A leucine at the end of a helix, just before the chain turns into a loop, marked the middle of this site, a nonpolar spot among mostly polar neighbours. The target was a DUF732 domain-containing protein from a Mycobacterium species, and the binder was a nanobody, numbered sequentially rather than by an antibody scheme. All structures and outcomes here came from a prediction model, and real binding may differ.

Target: MRTYVAILGYIMVGFTLAFHGAPTAQADEDSFVRSVQSLGFPQAPTNLKSIAQSACYYVKLNRDPDEVLGRIIRMTRAEPEQGRQFFRLAVDEFCPEFHGVAG

Starting nanobody: QVQLVESGGGLAQAGGSLRLSCAASGRTSSIYSMAWFRQPPGKEREFVAAGIWSRGSTYYADSVKGRFTISRDNAKNTVYLQMNSLKPEDTAVYYCAALLESGSGSSPYDFYWGQGTQVTVSS

A model of the two together, with the target as the first chain:
């Protein structure tokens, strides 16, 4: 279908199917899941998103970032540096106004 | 800025084996980890295995533990997925992925995909 971009001379349509042009918030969350799985977090996507959102909840309550990191490590059984990388990605996805809080 | 090329896919019988390869080229010095994902017919892409480049740690989805092994060669630019005891439910397009340390300030990592290779396991 050649009409989506350039055909101005037709009194026709572009109907329809141009649905795939823009990324969505769901696509960003899926990118977060793939990144943390590649860091060595093989848990289910809903579990990983829940842990990340919980971390942001405590960050917004001004909890000590080292305490939040410790919670992530316990919930995922991660190594300390691995858990910090998770924390950085979680903040950047779910509470980016706190960028840098995870160290 | 990294290119990933998979190979080794094909047809296998249940109980059989296949070995997938993924060669990385480009800015390979920035690679933090390499991973395998798969997309079964009619399903969303799912995690299979990952290896951390700097320390050799490996991680697996529960569905493949004990059957699949991720490894890499001494050149450190190629990752493998050894797939043993194959089942029909392992049928999928298998994707290699790389997580690179980012130079940007917005995210610490960039994510790159290969084009995928088909694995078909018949009953």
């Amino acid at each position: 279908m050649r009409t989506y971009v350039a055909i101005l001379g037709y009194i026709m349509v572009g109907f329809t199917l141009a649905f795939h042009g823009a990324p969505t918030a769901q696509a960003d969350e899926d990118s977060f899941v793939r990144s943390v799985q590649s860091l060595g977090f093989p848990q289910a996507p809903t579990n990983l998103k829940s842990i990340a959102q919980s971390a942001c909840y405590y960050v917004k309550l001004n909890r000590d970032p080292d305490e939040v990191l410790g919670r992530i490590i316990r919930m995922t059984r991660a190594e300390p540096e691995q858990g910090r990388q998770f924390f950085r990605l979680a903040v950047d996805e779910f509470c980016p106004e706190f960028h840098g809080v995870a160290g | 800025q990294v290119q990933l090329v998979e190979s080794g896919g094909g047809l296998a019988q249940a109980g059989g084996s296949l070995r997938l390869s993924c060669a990385a080229s480009g800015r390979t010095s920035s690679i933090y980890s390499m991973a395998w994902f798969r997309q079964p017919p009619g399903k969303e892409r799912e995690f299979v295995a990952a290896g951390i480049w700097s320390r050799g740690s490996t991680y697996y989805a529960d569905s493949v533990k004990g059957r699949f092994t991720i490894s890499r060669d001494n050149a450190k630019n190629t990752v493998y997925l050894q797939m043993n005891s194959l089942k029909p439910e392992d049928t999928a397009v298998y994707y290699c992925a790389a997580l690179l340390e980012s130079g940007s300030g917005s995210s610490p990592y960039d994510f790159y995909w290969g084009q995928g290779t088909q694995v078909t396991v018949s009953s």

Each trial mutated the template, meaning the best design so far, and was compared with it.

The first trial was p.Tyr59Ala in the binder's CDR2, where the tyrosine lay against target Gly40 and Gln82 and hydrogen-bonded to the latter. The mutation was predicted to weaken binding. The model could not place the variant reliably, probably because a methyl group replaced neither the ring's surface nor its hydroxyl.

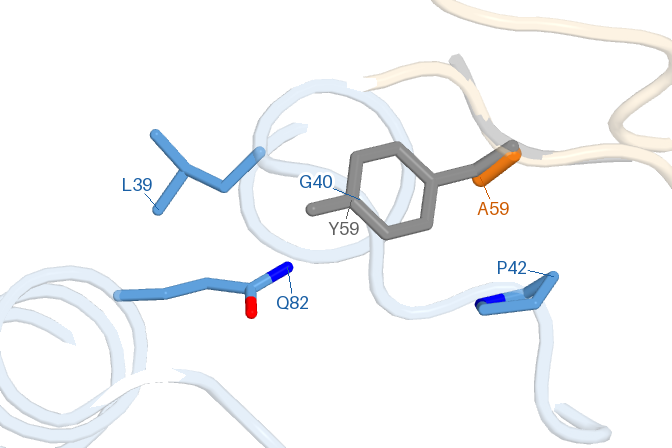
The p.Tyr59Ala mutation near target Gly40 and Gln82, with the old side chain gray, the new one orange and target residues blue. Dashes in these pictures mark polar contacts in a single prediction; the text goes by what most predictions agree on, which may be fewer bonds.

Next, p.Tyr59Thr replaced the same contact with Gly40 and Gln82. It was expected to reduce affinity, and the pose was uncertain. Threonine kept a hydroxyl, but presumably held it too close to the backbone to reach Gln82.

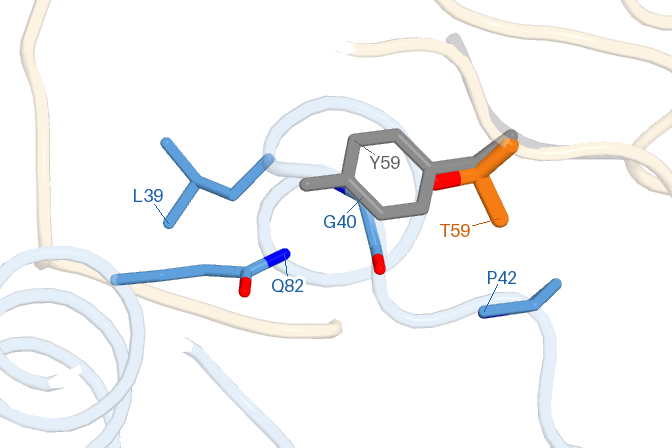
The p.Tyr59Thr mutation near target Gly40 and Gln82.

One trial combined p.Ser33Gln in CDR1 with p.Ser106Lys in CDR3. Ser33 hydrogen-bonded to the backbone of target Ser38, while Ser106 only grazed target Asp92. The pair was predicted to be harmful and gave no dependable pose. Glutamine may have been too long for so close an approach, though the lysine could also have been responsible.

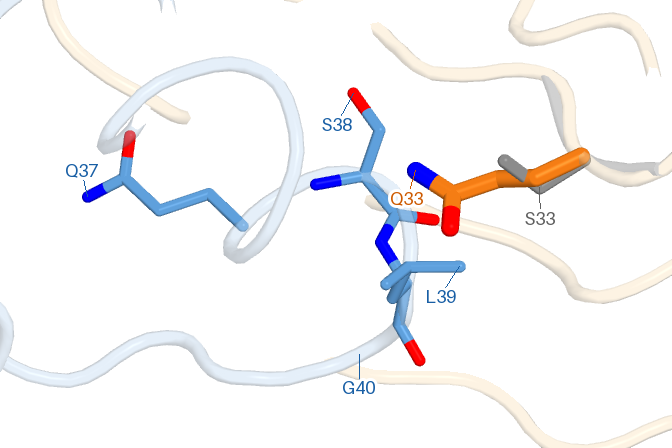
The p.Ser33Gln mutation near target Ser38 and Leu39.

In CDR3, p.Tyr109Gly removed a side chain that touched target Leu39, Gln85 and Leu89 and hydrogen-bonded to Gln85. The variant was expected to be a weaker binder. Its placement was unclear, plausibly because glycine left both leucines uncovered and loosened the loop.

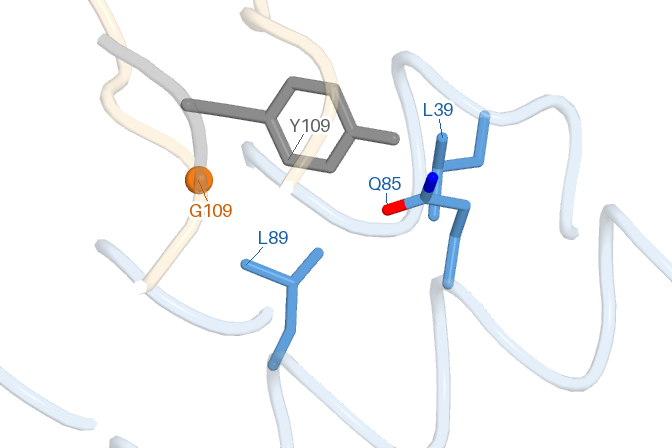
The p.Tyr109Gly mutation near target Leu39, Gln85 and Leu89.

The CDR2 mutations p.Ile52Val and p.Arg55Pro came together. Ile52 rested against target Leu39, and Arg55 had no consistent partner. This design was inferior by the score, with no trustworthy pose. Valine may have fallen short of Leu39, or proline may have distorted the loop.

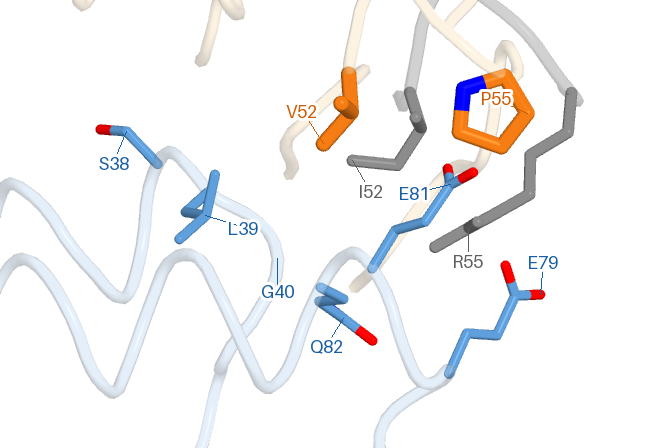
The p.Ile52Val and p.Arg55Pro mutations near target Leu39, Glu79 and Glu81.

With p.Tyr59Ser, the ring beside target Gly40 and Gln82 gave way to a small polar group. Binding was predicted to weaken. The complex was poorly defined, again suggesting that a hydroxyl without the ring's reach was insufficient.

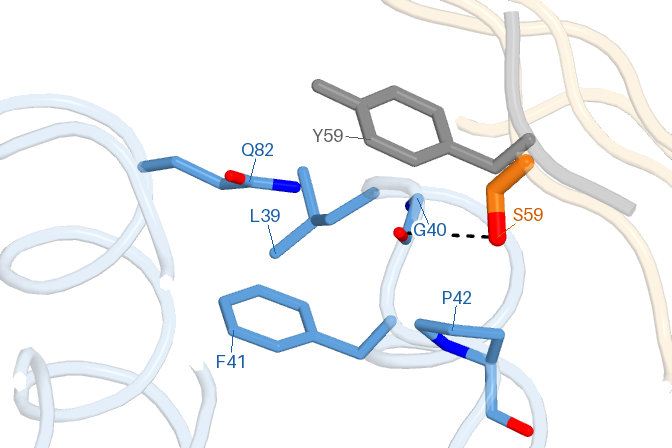
The p.Tyr59Ser mutation near target Gly40 and Gln82.

The mutation p.Phe111Leu changed a CDR3 residue lying against Arg34 and Ser35 of the target helix. It was expected to enhance affinity, and the variant became the template. Leu111 kept only the Arg34 contact, while binder Phe37, in the framework, gained one with target Gln37. The smaller nonpolar side chain may have let the framework settle closer to the helix.

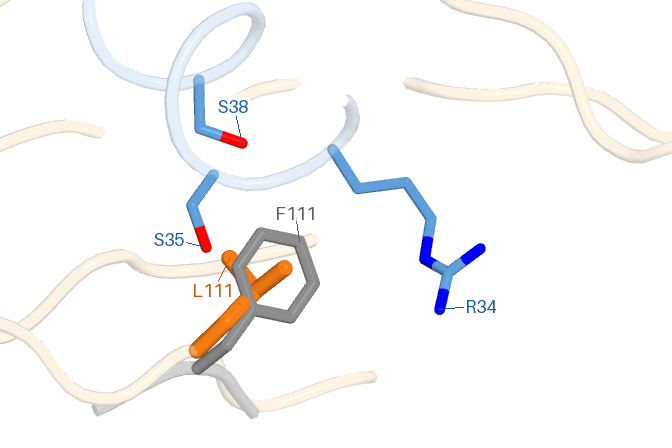
The p.Phe111Leu mutation near target Arg34, Ser35 and Ser38.

On that template, p.Ser33Ala removed the hydroxyl from the residue that hydrogen-bonded to the backbone of target Ser38. It was predicted to be very harmful. No reliable pose remained, and so large an effect from one oxygen suggested that this hydrogen bond anchored the binder.

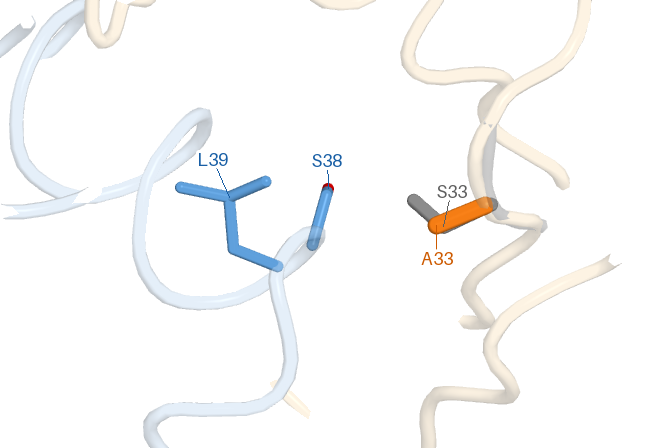
The p.Ser33Ala mutation near target Ser38 and Leu39.

Then p.Tyr109Ile put an aliphatic side chain where tyrosine had met target Leu39, Gln85 and Leu89. Affinity was expected to fall. The binder shifted, and Ile109 made no lasting contact. Binder Tyr32 gained a contact with target Gln85, but binder Phe47 lost target Pro42, and binder Leu99 lost target Ser35 and Ser38. Isoleucine branches next to the backbone, a shape that may have suited this spot poorly.

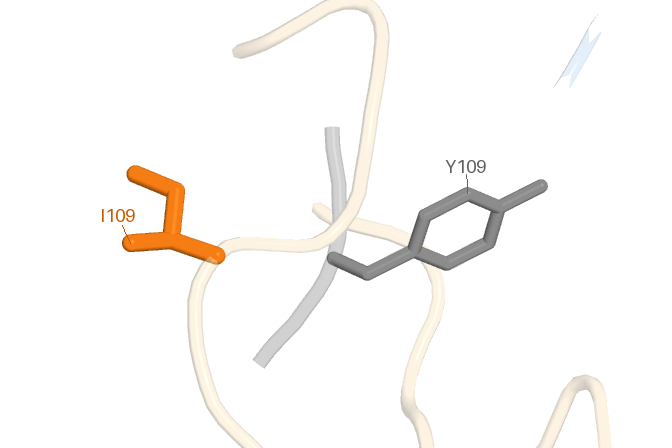
The p.Tyr109Ile mutation, with no target residue near enough to be drawn.

Another trial paired p.Ile52Asp with p.Arg55Leu. Ile52 touched target Leu39, and in this template Arg55 formed a salt bridge with target Glu81. The variant was expected to be a much weaker binder and could not be positioned with confidence. A charge beside Leu39 and the removal of the salt bridge were both plausible causes.

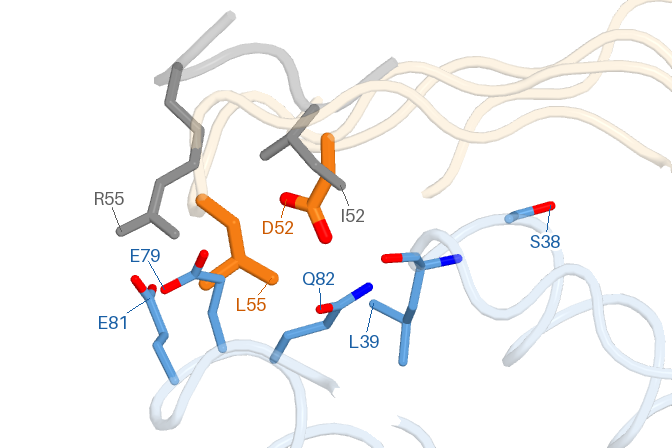
The p.Ile52Asp and p.Arg55Leu mutations near target Leu39, Glu79 and Glu81.

At the edge of the interface, p.Ser106Asn altered a residue that brushed target Asp92 and His99. It was predicted to be harmless but no real help, so the template stayed. Asparagine touched the same residues just as lightly, suggesting room for either small polar side chain.

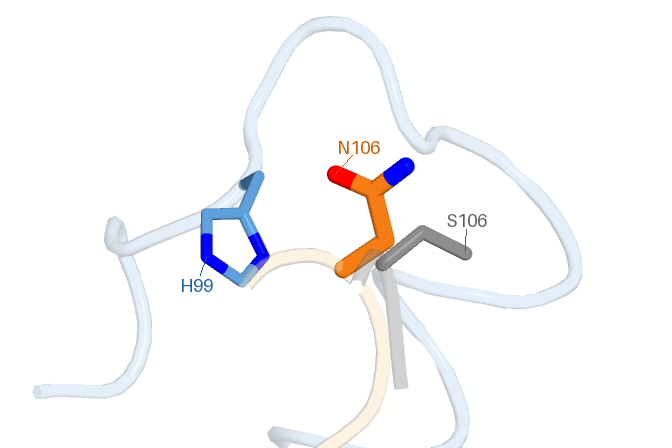
The p.Ser106Asn mutation near target His99.

The mutation p.Tyr59Ser was repeated on the Leu111 template, where the tyrosine still met target Gly40 and Gln82. It was inferior by the score here too. The pose was unresolved, so the change in CDR3 had apparently not made the ring dispensable.

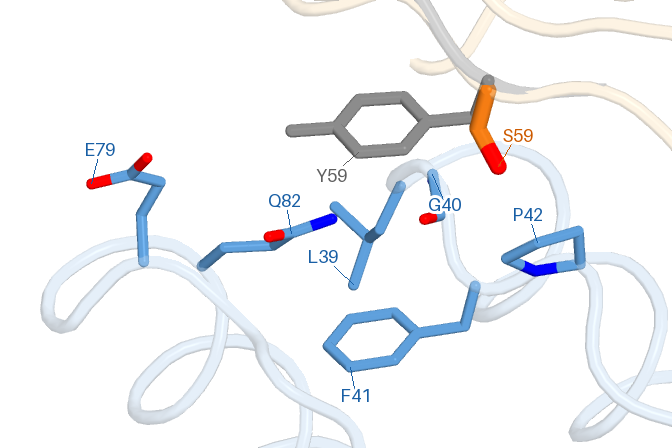
The p.Tyr59Ser mutation near target Gly40, Glu79 and Gln82.

With p.Tyr109Glu, an acid replaced the ring that covered target Leu39, Gln85 and Leu89. This was predicted to weaken binding greatly. The model found no convincing arrangement, likely because a carboxylate is costly to bury against leucines.

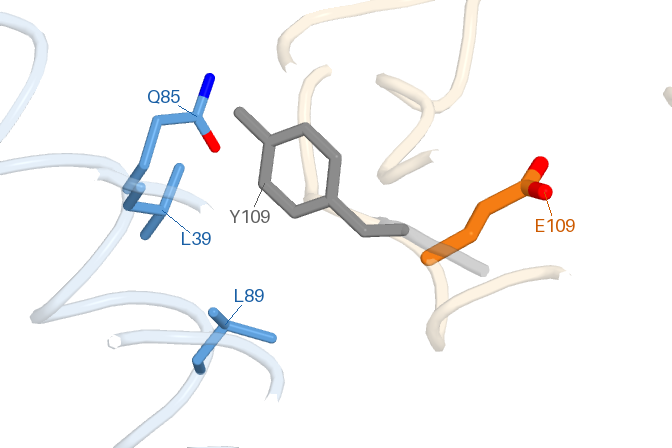
The p.Tyr109Glu mutation near target Leu39, Gln85 and Leu89.

The following trial, p.Tyr59Ile, offered target Gly40 and Gln82 a branched nonpolar group in place of the tyrosine they had touched. It was expected to reduce affinity sharply, and the placement was unreliable. Together with alanine, threonine and serine, this suggested a need for tyrosine's length, flat ring or distant hydroxyl.

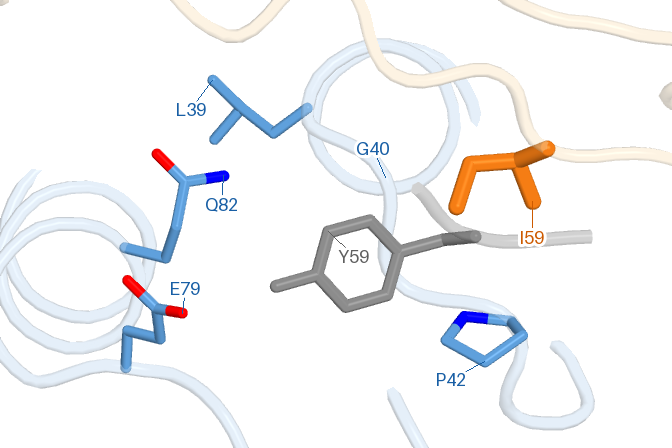
The p.Tyr59Ile mutation near target Gly40 and Gln82.

The adjacent CDR3 mutations p.Tyr109Leu and p.Asp110Glu were made together. Tyr109 contacted target Leu39, Gln85 and Leu89, whereas Asp110 had no regular partner. The pair was predicted to strengthen binding, and both entered the template. Leu109 touched Leu39 and Gln85 without the old hydrogen bond, Glu110 made no persistent contact, and binder Pro108 gained target Asp92. Leucine, branching farther out than isoleucine, may have fitted this patch better, but its contribution could not be separated from the glutamate's.

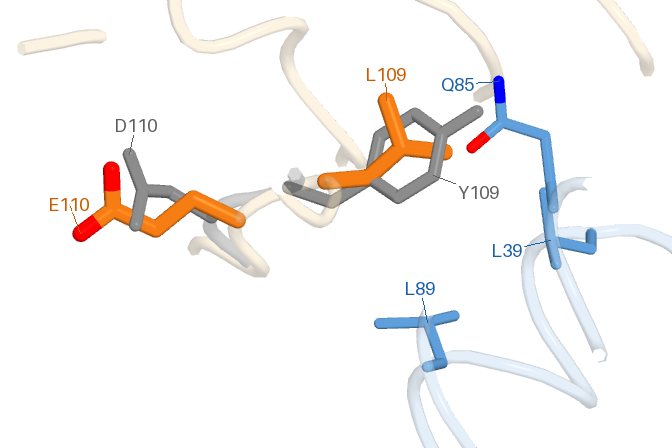
The p.Tyr109Leu and p.Asp110Glu mutations near target Leu39, Gln85 and Leu89.

Also in CDR3, p.Leu99Thr shortened a side chain that lay along target Ser35, Ser38 and Leu39. The variant was far inferior by the score. It had no well-defined pose, perhaps because a smaller, more polar residue left a gap against the helix.

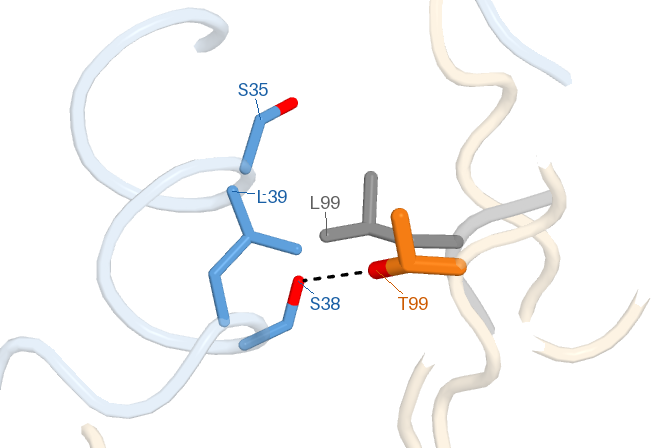
The p.Leu99Thr mutation near target Ser35, Ser38 and Leu39.

The mutations p.Ile52Pro and p.Leu99Phe changed two residues touching target Leu39, with Leu99 also meeting Ser35 and Ser38. Together they were predicted to be very harmful, leaving the binder's position in doubt. Proline may have disturbed the CDR2 backbone, or phenylalanine may have crowded the helix.

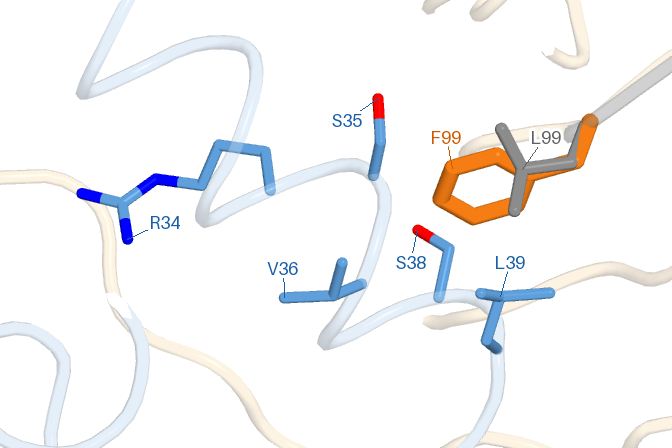
The p.Leu99Phe mutation near target Ser35, Ser38 and Leu39.

In CDR1, p.Tyr32His replaced a ring resting against target Leu39 and Gln85. The variant was expected to be a much stronger binder and became the template. His32 only skimmed target Gln85 and Arg88, but polar contacts appeared elsewhere. Binder Ser33 gained a hydrogen bond to target Ser38, binder Ser57 gained one to target Glu79, and binder Glu101 formed a salt bridge with target Arg88. Binder Phe47 lost target Pro42, and binder Leu99 lost target Ser38. Histidine's own contacts did not explain the gain, though its smaller ring may have allowed those pairs to meet.

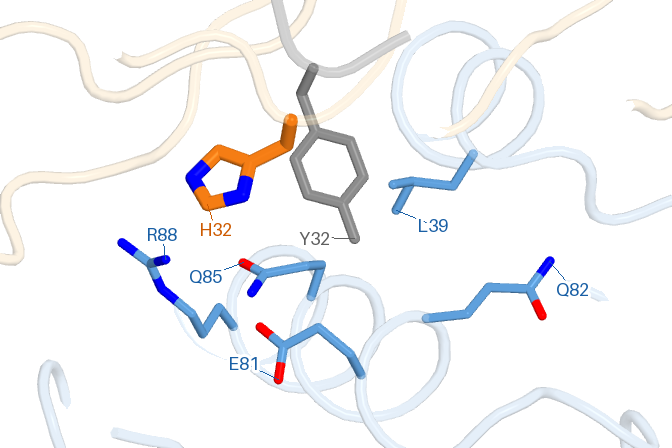
The p.Tyr32His mutation near target Leu39, Gln85 and Arg88.

That design was the best overall, carrying p.Tyr32His, p.Tyr109Leu, p.Asp110Glu and p.Phe111Leu. It was far superior to the start by the score, and its interface was predicted with confidence.

Final nanobody: QVQLVESGGGLAQAGGSLRLSCAASGRTSSIHSMAWFRQPPGKEREFVAAGIWSRGSTYYADSVKGRFTISRDNAKNTVYLQMNSLKPEDTAVYYCAALLESGSGSSPLELYWGQGTQVTVSS

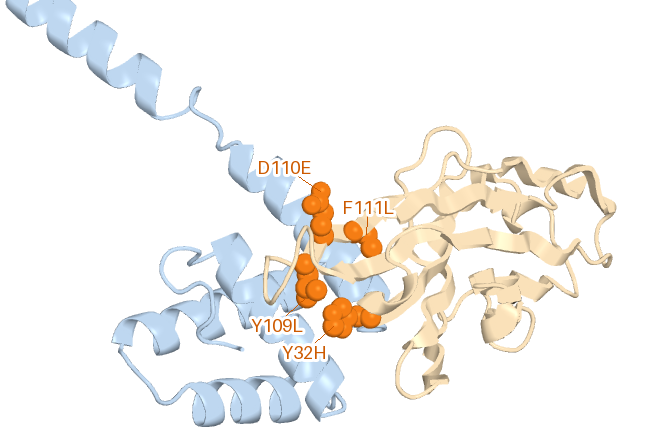
The final complex, with the target pale blue, the binder pale orange and the mutated side chains as orange spheres.

The predictions favored a close fit around target Ser38 and Leu39, with binder Ser33 supplying a small hydrogen-bonding side chain and Ile52 and Leu99 supplying aliphatic cover. Ile52 was only ever changed alongside another residue, so its case was less certain. Tyrosine was preferred at binder position 59, beside target Gly40, although its Gln82 hydrogen bond was absent from the final model. Leucine suited position 109, in company with Glu110, and finally lay against target Gln85, Arg88 and Leu89. Binder Leu111, Phe37 and Trp113 covered target Arg34, and histidine was favored over tyrosine at position 32. Around this core, binder Arg55 and Ser57 paired with target Glu79, and binder Glu101 with target Arg88.

The predictions argued against losing the Ser33 hydroxyl, shortening Tyr59, putting threonine at position 99, or placing glycine, isoleucine or an acid at position 109. Overall, they favored well-fitted nonpolar side chains over the target's leucines, with complementary charges kept to the rim.